The surface we are concerned with lies on RelE, an addiction module toxin from Eubacteriales. It combines a patch of tyrosine, proline and histidine side chains with a positively charged region rich in lysine and arginine.

The target sequence: MTKIYTFCERDGQSPFLSLFHKLDRKLQQKILKGLRCMVLYPSYRTQPHVKHFTIERYSGLYEYRERIRVLFRVIYMVDSKQNIILLAPFIKRRDKDTQYALELAIQRAVIIRQYPECRVELDLGGETPVLIHRDI

The starting minibinder, 74 residues long: QNLTKAEQKQALANELENSKQRILNRAKKKGYPKKKVRKLLFKAEKRFLRALDAVDGVESDDDDDDDEDWDDDQ

Here is the predicted structure of the unmutated complex.
Amino acid sequence: MTKIYTFCERDGQSPFLSLFHKLDRKLQQKILKGLRCMVLYPSYRTQPHVKHFTIERYSGLYEYRERIRVLFRVIYMVDSKQNIILLAPFIKRRDKDTQYALELAIQRAVIIRQYPECRVELDLGGETPVLIHRDI
Amino acid sequence: QNLTKAEQKQALANELENSKQRILNRAKKKGYPKKKVRKLLFKAEKRFLRALDAVDGVESDDDDDDDEDWDDDQ
């Protein structure tokens, strides 16, 4: 069964949740529904709301896209078991915002390889996403 | 003969995949601009999401008809 994870800092803070909680309720619900579909239905993990980057440096990265008045984005990667790992969320205001997020995602992927506890499972079953902590 | 909700949803997901492939094939054959292709794919996804809600007996709020223009740039 496909799972979804998010990057967390060493202190436990989740950049994804920090941004998510600042969004209006309608956008939050749209993101939750979209992420659930991505976990459940591989056919949903394609354009138009998912971009796979063709530049070699970013070839392991994807962008999930959602919009209600703002351009919500999150850069993510996929592991060998087809799990989704959310790395770098952002609101796109300028084209360079995507490049900054891609570079941050590369850094966070390296951190996760070195410190696996920085990859934390996300529970999408409720009205808001929550971290599943196995060991604090 | 009676499919579970999960089986119905998987059949809808298979139909979405087929619809996306048909759209992409026709777009290639007819030379559709990228913006038109994106709009057609988005409509197929909206139908899929509405159909998932219908299996669960839920009225879809996504029927608000905000035609989203997705910025595709990278």

Every structure and outcome here was computed, with a prediction rather than an assay deciding each verdict.

At the outset, the binder's first helix lay against target Tyr41 and Ser43, its second covered Tyr44 and Pro48, and its acidic tail reached Arg65. Each variant was built on the best design so far, which we will call the parent.

## Variant 1

The p.Glu68Leu, p.Asp71Pro, p.Asp72Gly variant showed far poorer predicted binding. Of these tail residues, only Asp72 had held a steady contact, a salt bridge to target Arg65, and the variant could not be placed reliably. Losing that bridge may have mattered, as may shedding three negative charges or altering the backbone's flexibility.

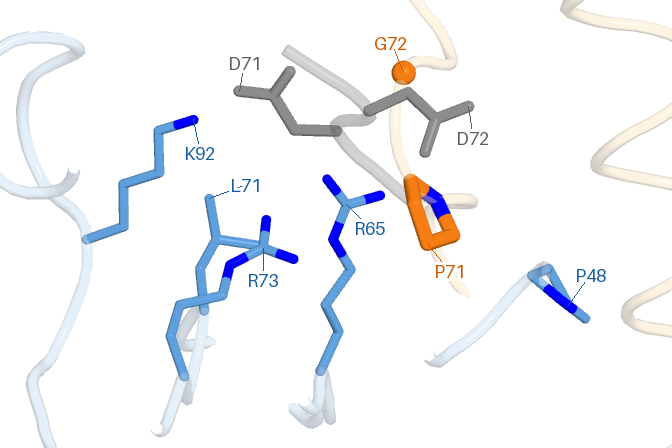
Binder p.Asp72Gly and p.Asp71Pro are laid onto the parent's pose with target Arg65, Arg73 and Lys92, old side chains in gray, new in orange and target residues in blue. Throughout, dashed lines are the polar contacts of just the one model drawn; the description keeps to bonds found in a majority of the models.

## Variant 2

Two substitutions were made, p.Gln10Ile and p.Asp72Trp, and predicted binding fell steeply. Gln10, in the first helix, had only grazed target Tyr41, while Asp72 had paired with Arg65. No dependable pose emerged. Tryptophan cannot supply that charge pair, although the substitutions were not tested separately.

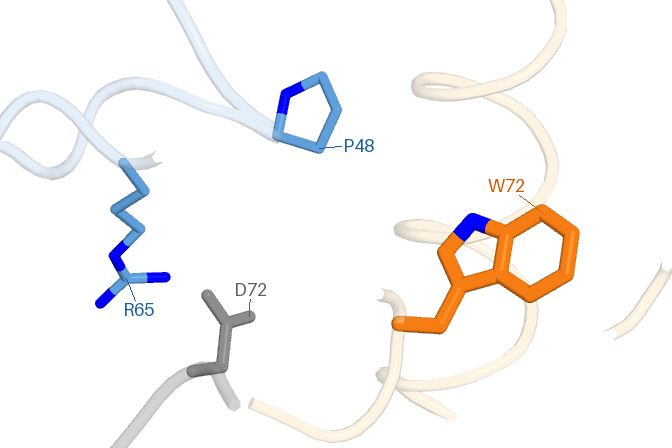
Binder p.Asp72Trp is laid onto the parent's pose with target Pro48 and Arg65.

## Variant 3

Carrying p.Ala13Met, p.Glu17His and p.Trp70Ile, the modelled complex appeared far less stable than the parent's. In the first helix, Ala13 had nestled against target Tyr41 and Glu17 against Ser43, while the tail's Trp70 had covered His49, Arg65 and Glu66. The variant's position was uncertain. Crowding at the alanine site and losing the broad indole ring were both plausible causes.

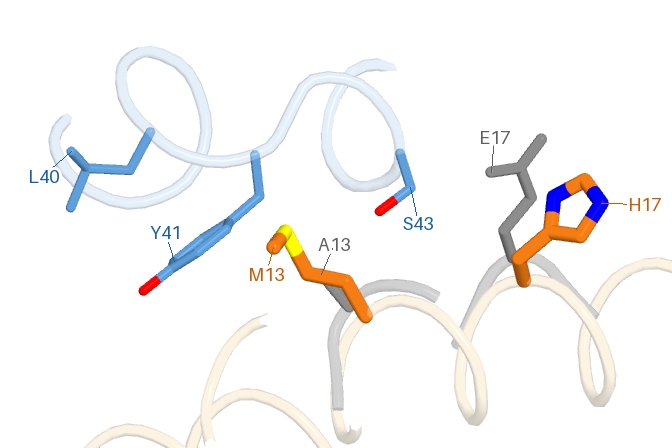
Binder p.Ala13Met and p.Glu17His are laid onto the parent's pose with target Leu40, Tyr41 and Ser43.

## Variant 4

The p.Glu68Gln, p.Asp72Glu variant, modelled with the target, seemed a much weaker binder. It found no convincing pose, although position 72 kept its charge and Glu68 had lacked a steady partner. Perhaps the bridge to target Arg65 needed aspartate's shorter reach, or perhaps the tail's overall charge mattered.

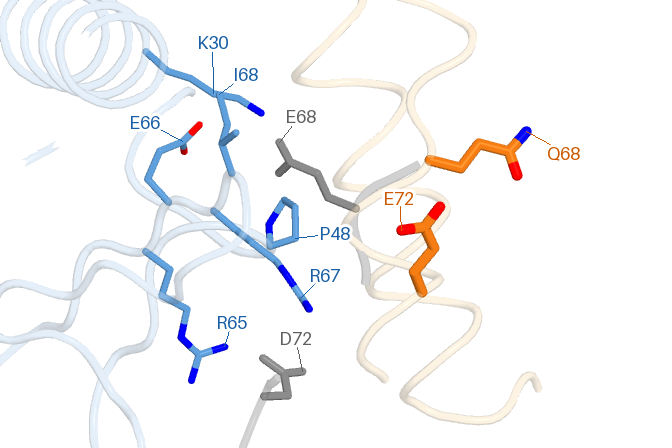
Binder p.Asp72Glu and p.Glu68Gln are laid onto the parent's pose with target Lys30, Arg65 and Arg67.

## Variant 5

The p.Phe42Tyr, p.Leu52Gly, p.Asp73Leu variant showed much poorer predicted binding. In the second helix, Phe42 had rested on target Pro48 and Leu52 had brushed Cys37 and Tyr41. The tail's Asp73 had lightly touched Lys51, Arg65 and Lys92. With no reliable new pose, we can only suspect that glycine loosened the helix or that leucine suited those basic neighbours poorly.

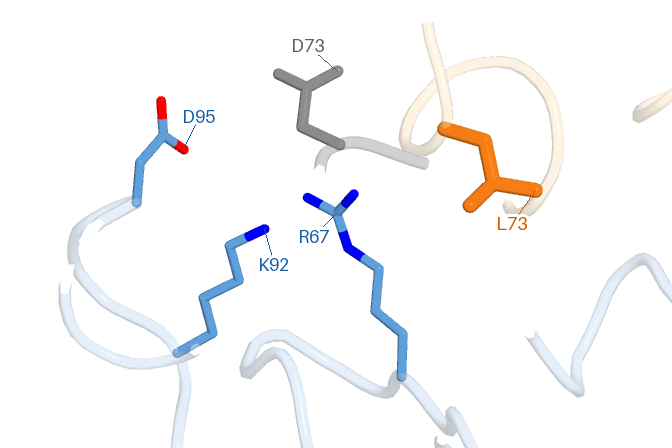
Binder p.Asp73Leu is laid onto the parent's pose with target Arg67, Lys92 and Asp95.

## Variant 6

Three substitutions were made, p.Glu17Gly, p.Asp64Glu and p.Asp66Glu, and predicted binding improved. Position 17 went from pressing against target Ser43 to skimming it. In the tail, position 64 still had no steady partner, and position 66 exchanged a faint contact with target Ile68 for one with Arg67. These contacts did not explain the gain. All three substitutions were carried forward in the new parent.

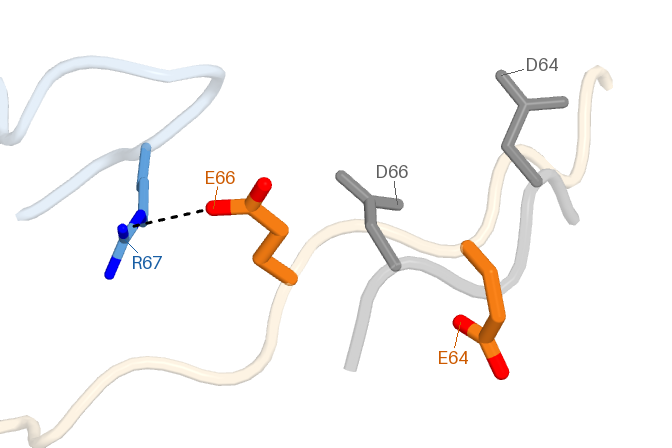
Binder p.Asp66Glu and p.Asp64Glu are shown with target Arg67, the old binder laid onto the new pose.

## Variant 7

Carrying p.Lys20Gly, p.Leu41Val and p.Asp61Gly, the modelled complex appeared far less stable. Lys20, in the first helix, had hydrogen-bonded to target Thr46 and the backbone of Ser43 and Gln47. Leu41, in the second, had leaned on Gln47 and Pro48, whereas the tail's Asp61 had no regular partner. The variant could not be placed with confidence. Glycine cannot replace lysine's amino group, making those hydrogen bonds a likely part of the loss.

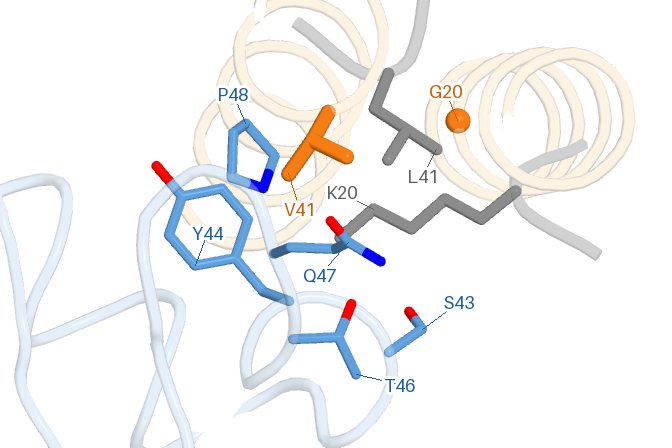
Binder p.Lys20Gly and p.Leu41Val are laid onto the parent's pose with target Ser43, Thr46, Gln47 and Pro48.

## Variant 8

The p.Gln10Leu, p.Asp53Arg, p.Asp65Phe variant, modelled with the target, seemed a far weaker binder. It adopted a different pose, with position 10 grazing target Val110 instead of Leu40 and Tyr41. Asp53, in the second helix, had formed a salt bridge with target Lys33, but Arg53 found no steady partner, and position 65 remained without one. Reversing the charge opposite a lysine may have disfavoured the original pose.

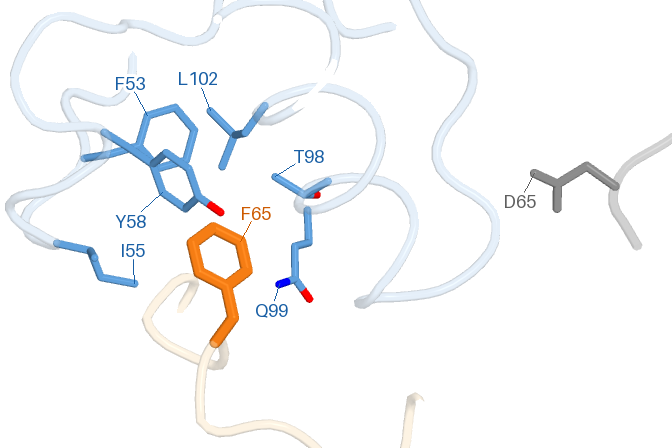
Binder p.Asp65Phe is shown with target Phe53, Ile55, Tyr58 and Leu102, the old binder laid onto the new pose.

## Variant 9

The p.Leu52Lys, p.Asp53Leu variant showed far poorer predicted binding. In this parent, Leu52 lay against target Tyr41 and Asp53 paired with Lys33. The substitutions offered a charge to the aromatic ring and a hydrocarbon to the lysine, a double mismatch that could explain why no trustworthy pose emerged.

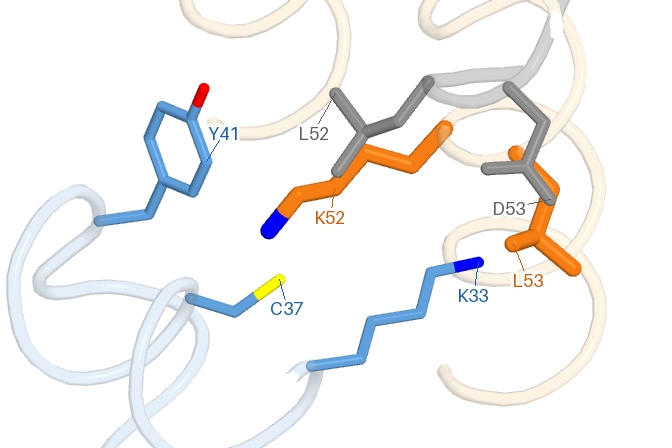
Binder p.Asp53Leu and p.Leu52Lys are laid onto the parent's pose with target Lys33, Cys37 and Tyr41.

## Variant 10

The binder received p.Ala13Leu, p.Lys20Gln and p.Glu68Tyr, and predicted binding declined sharply. Three interactions were at stake: Ala13's close fit at target Tyr41 and Ser43, Lys20's hydrogen bonds, and a salt bridge that Glu68 now made to target Arg67. The variant's placement was unreliable. Leucine's bulk or glutamine's shorter, neutral side chain may have contributed.

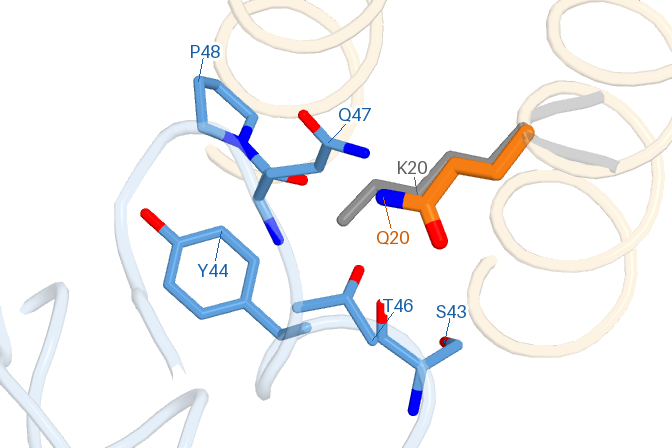
Binder p.Lys20Gln is laid onto the parent's pose with target Ser43, Thr46 and Gln47.

## Variant 11

Carrying p.Glu45Val and p.Glu68Gly, the modelled complex appeared more stable than the parent's. Glu45, in the second helix, had lain on target Tyr44 and Pro48 and hydrogen-bonded to His49, whereas Val45 fitted against all three. Binder Phe42 also gained contact with His49, while Trp70 lost Pro48, and Gly68 gave up the bridge to Arg67. A compact nonpolar residue probably suited those three rings better than a carboxylate, though added tail flexibility could also have helped. Both substitutions passed into the new parent.

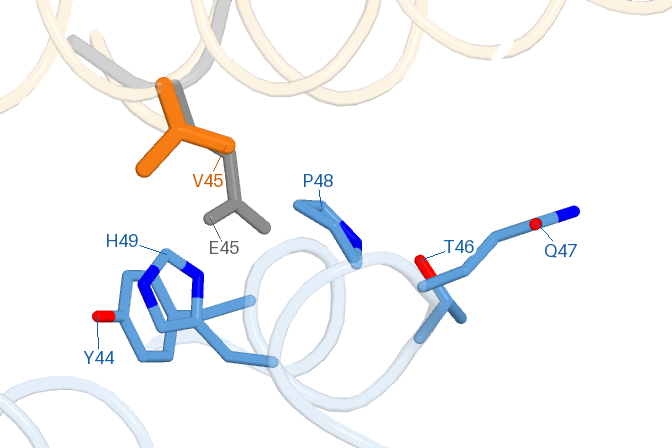
Binder p.Glu45Val is shown with target Tyr44, Pro48 and His49.

## Variant 12

The p.Lys9Ile, p.Gly17Tyr variant, modelled with the target, seemed a much weaker binder. Yet both first-helix positions made fuller contact, Ile9 with target Tyr41 and Tyr17 with Ser43, and binder Leu16 and Leu52 gained contacts too. Meanwhile, Ala13 lost its fit against Tyr41, and the second helix's Phe48 came off Tyr44. The new packing may have displaced more valuable packing.

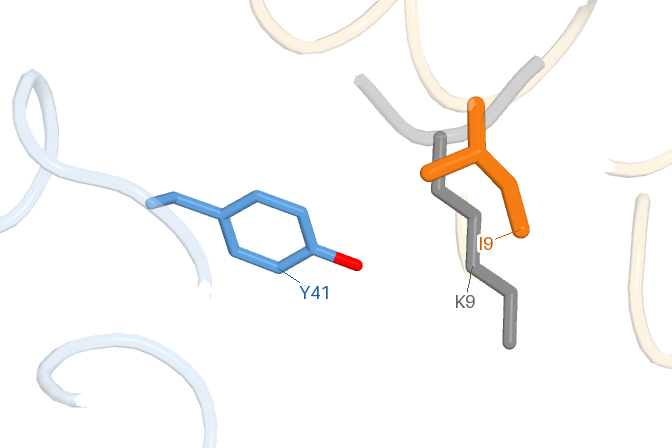
Binder p.Lys9Ile is shown with target Tyr41.

## Variant 13

The p.Leu49Met, p.Trp70Met variant showed essentially unchanged predicted binding. In the second helix, Met49 kept leucine's contact with target Lys33, added a backbone hydrogen bond to it, and reached Cys37 and Tyr44. Met70 lost tryptophan's broad footprint and merely brushed Arg67. Elsewhere, binder Asp73 gained a bridge to Arg65 and Phe48 lost Tyr44. Gains and losses may have cancelled, and the parent was retained.

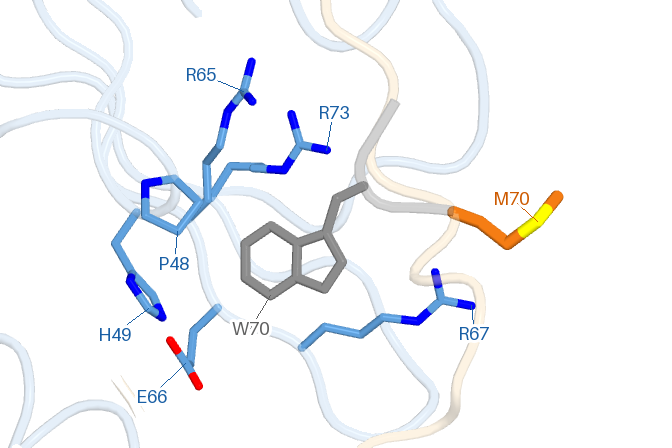
Binder p.Trp70Met is shown with target His49, Arg65, Glu66 and Arg67.

## Variant 14

Two substitutions were made, p.Lys20Arg and p.Leu52Val, and predicted binding dropped greatly. Arg20 touched target Thr46 but made none of lysine's hydrogen bonds, and Val52 lost leucine's light contact with Cys37 and Tyr41. Binder Leu41 and Val45 also came away from Pro48 and His49, respectively. Arginine's broad, flat tip probably fitted poorly despite the conserved charge, although valine may have shared the blame.

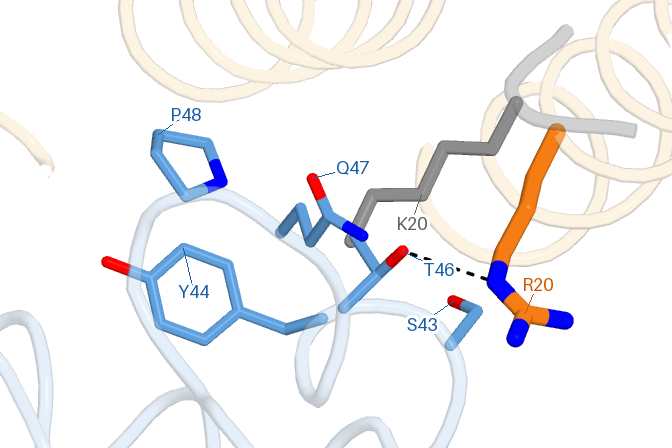
Binder p.Lys20Arg is shown with target Ser43, Thr46 and Gln47.

## Variant 15

Carrying p.Phe42Ile, p.Leu49His and p.Glu66Asp, the modelled complex appeared about as stable as the parent's. Ile42 held target Pro48 but lost His49. Binder His49 stayed against Lys33 and added packing and a hydrogen bond with Tyr44, while Asp66 turned a faint contact with Arg67 into a salt bridge. These polar gains may only have offset the lost packing, and nothing was carried forward.

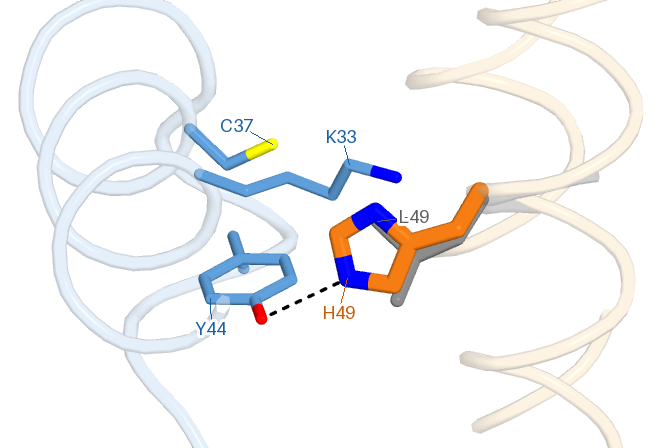
Binder p.Leu49His is shown with target Lys33, Cys37 and Tyr44.

## Variant 16

The p.Glu64Asp, p.Glu66Asp variant, modelled with the target, seemed about equal as a binder, so the parent stayed. Glu64 had by now been bridging to target Lys26, and Asp64 paired with Lys30 instead. Position 66 lost its slight contacts with Arg67 and Arg69. Restoring both starting residues cost little, hinting that Gly17 lay behind the gain in variant 6, although the background had since changed.

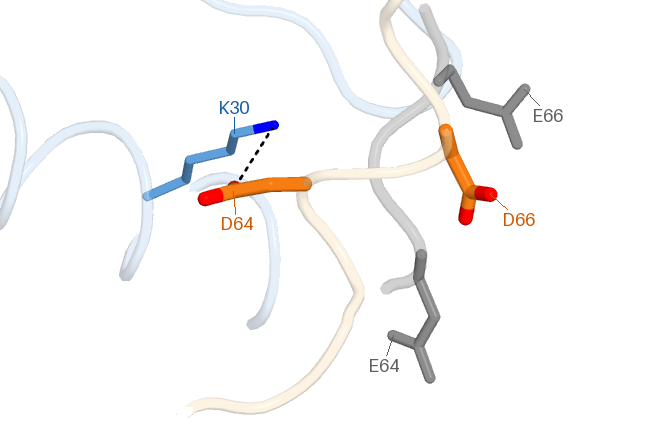
Binder p.Glu64Asp and p.Glu66Asp are shown with target Lys30, the old binder laid onto the new pose.

## Variant 17

The p.Leu12Ala, p.Phe42Asn variant showed roughly unchanged predicted binding. Position 12, in the first helix, had no steady target contact either way. Asn42 kept target Pro48 but lost His49, while binder Phe48 gained Cys37. An aromatic ring at position 42 therefore seemed dispensable. The parent was kept.

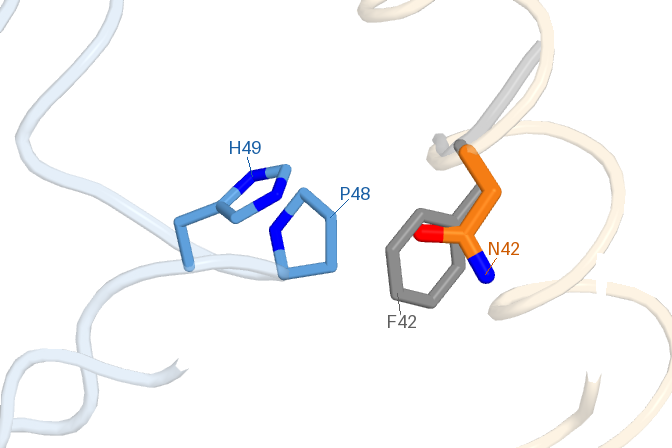
Binder p.Phe42Asn is shown with target Pro48 and His49.

## What the predictions favoured

The best design was variant 11, predicted to bind far better than the start. It carried p.Glu17Gly, p.Glu45Val, p.Asp64Glu, p.Asp66Glu and p.Glu68Gly.

Its sequence: QNLTKAEQKQALANELGNSKQRILNRAKKKGYPKKKVRKLLFKAVKRFLRALDAVDGVESDDDEDEDGDWDDDQ

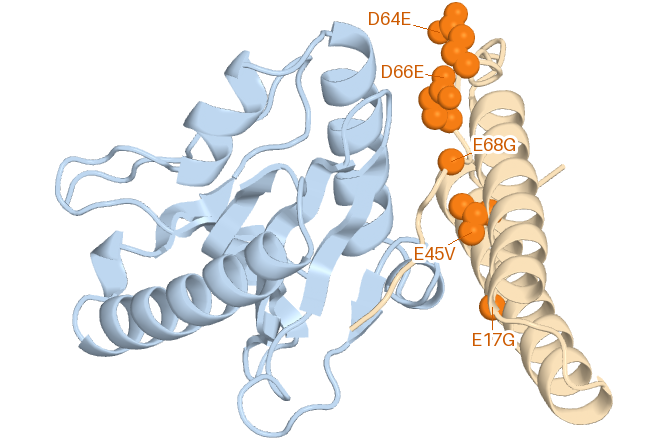
The whole final complex shows the target in pale blue and the binder in pale orange, with side chains that differ from the start as orange spheres.

So what did this target want? Because substitutions always came in groups, the answers remain inferences. On the binder's first helix, the predictions favoured small residues at positions 13 and 17, facing target Tyr41 and Ser43, and lysine at 20 to hydrogen-bond with Ser43, Thr46 and Gln47. On the second, they favoured nonpolar Leu41, Val45 and Phe48 across target Tyr41, Tyr44, Pro48 and His49, with Leu52 alongside and Asp53 opposite Lys33. Positions 42 and 49 accepted both polar and nonpolar replacements.

In the tail, they favoured acidic residues facing target Lys26, Lys30, Arg65 and Lys92, with either acid serving at positions 64 and 66. Trp70 made broad contact, though methionine was tolerated there alongside Met49. The changes to avoid, on these predictions, were added bulk at 13 or 17, replacement of Lys20, Leu52, Asp53 or Asp72, and removal of several tail charges at once.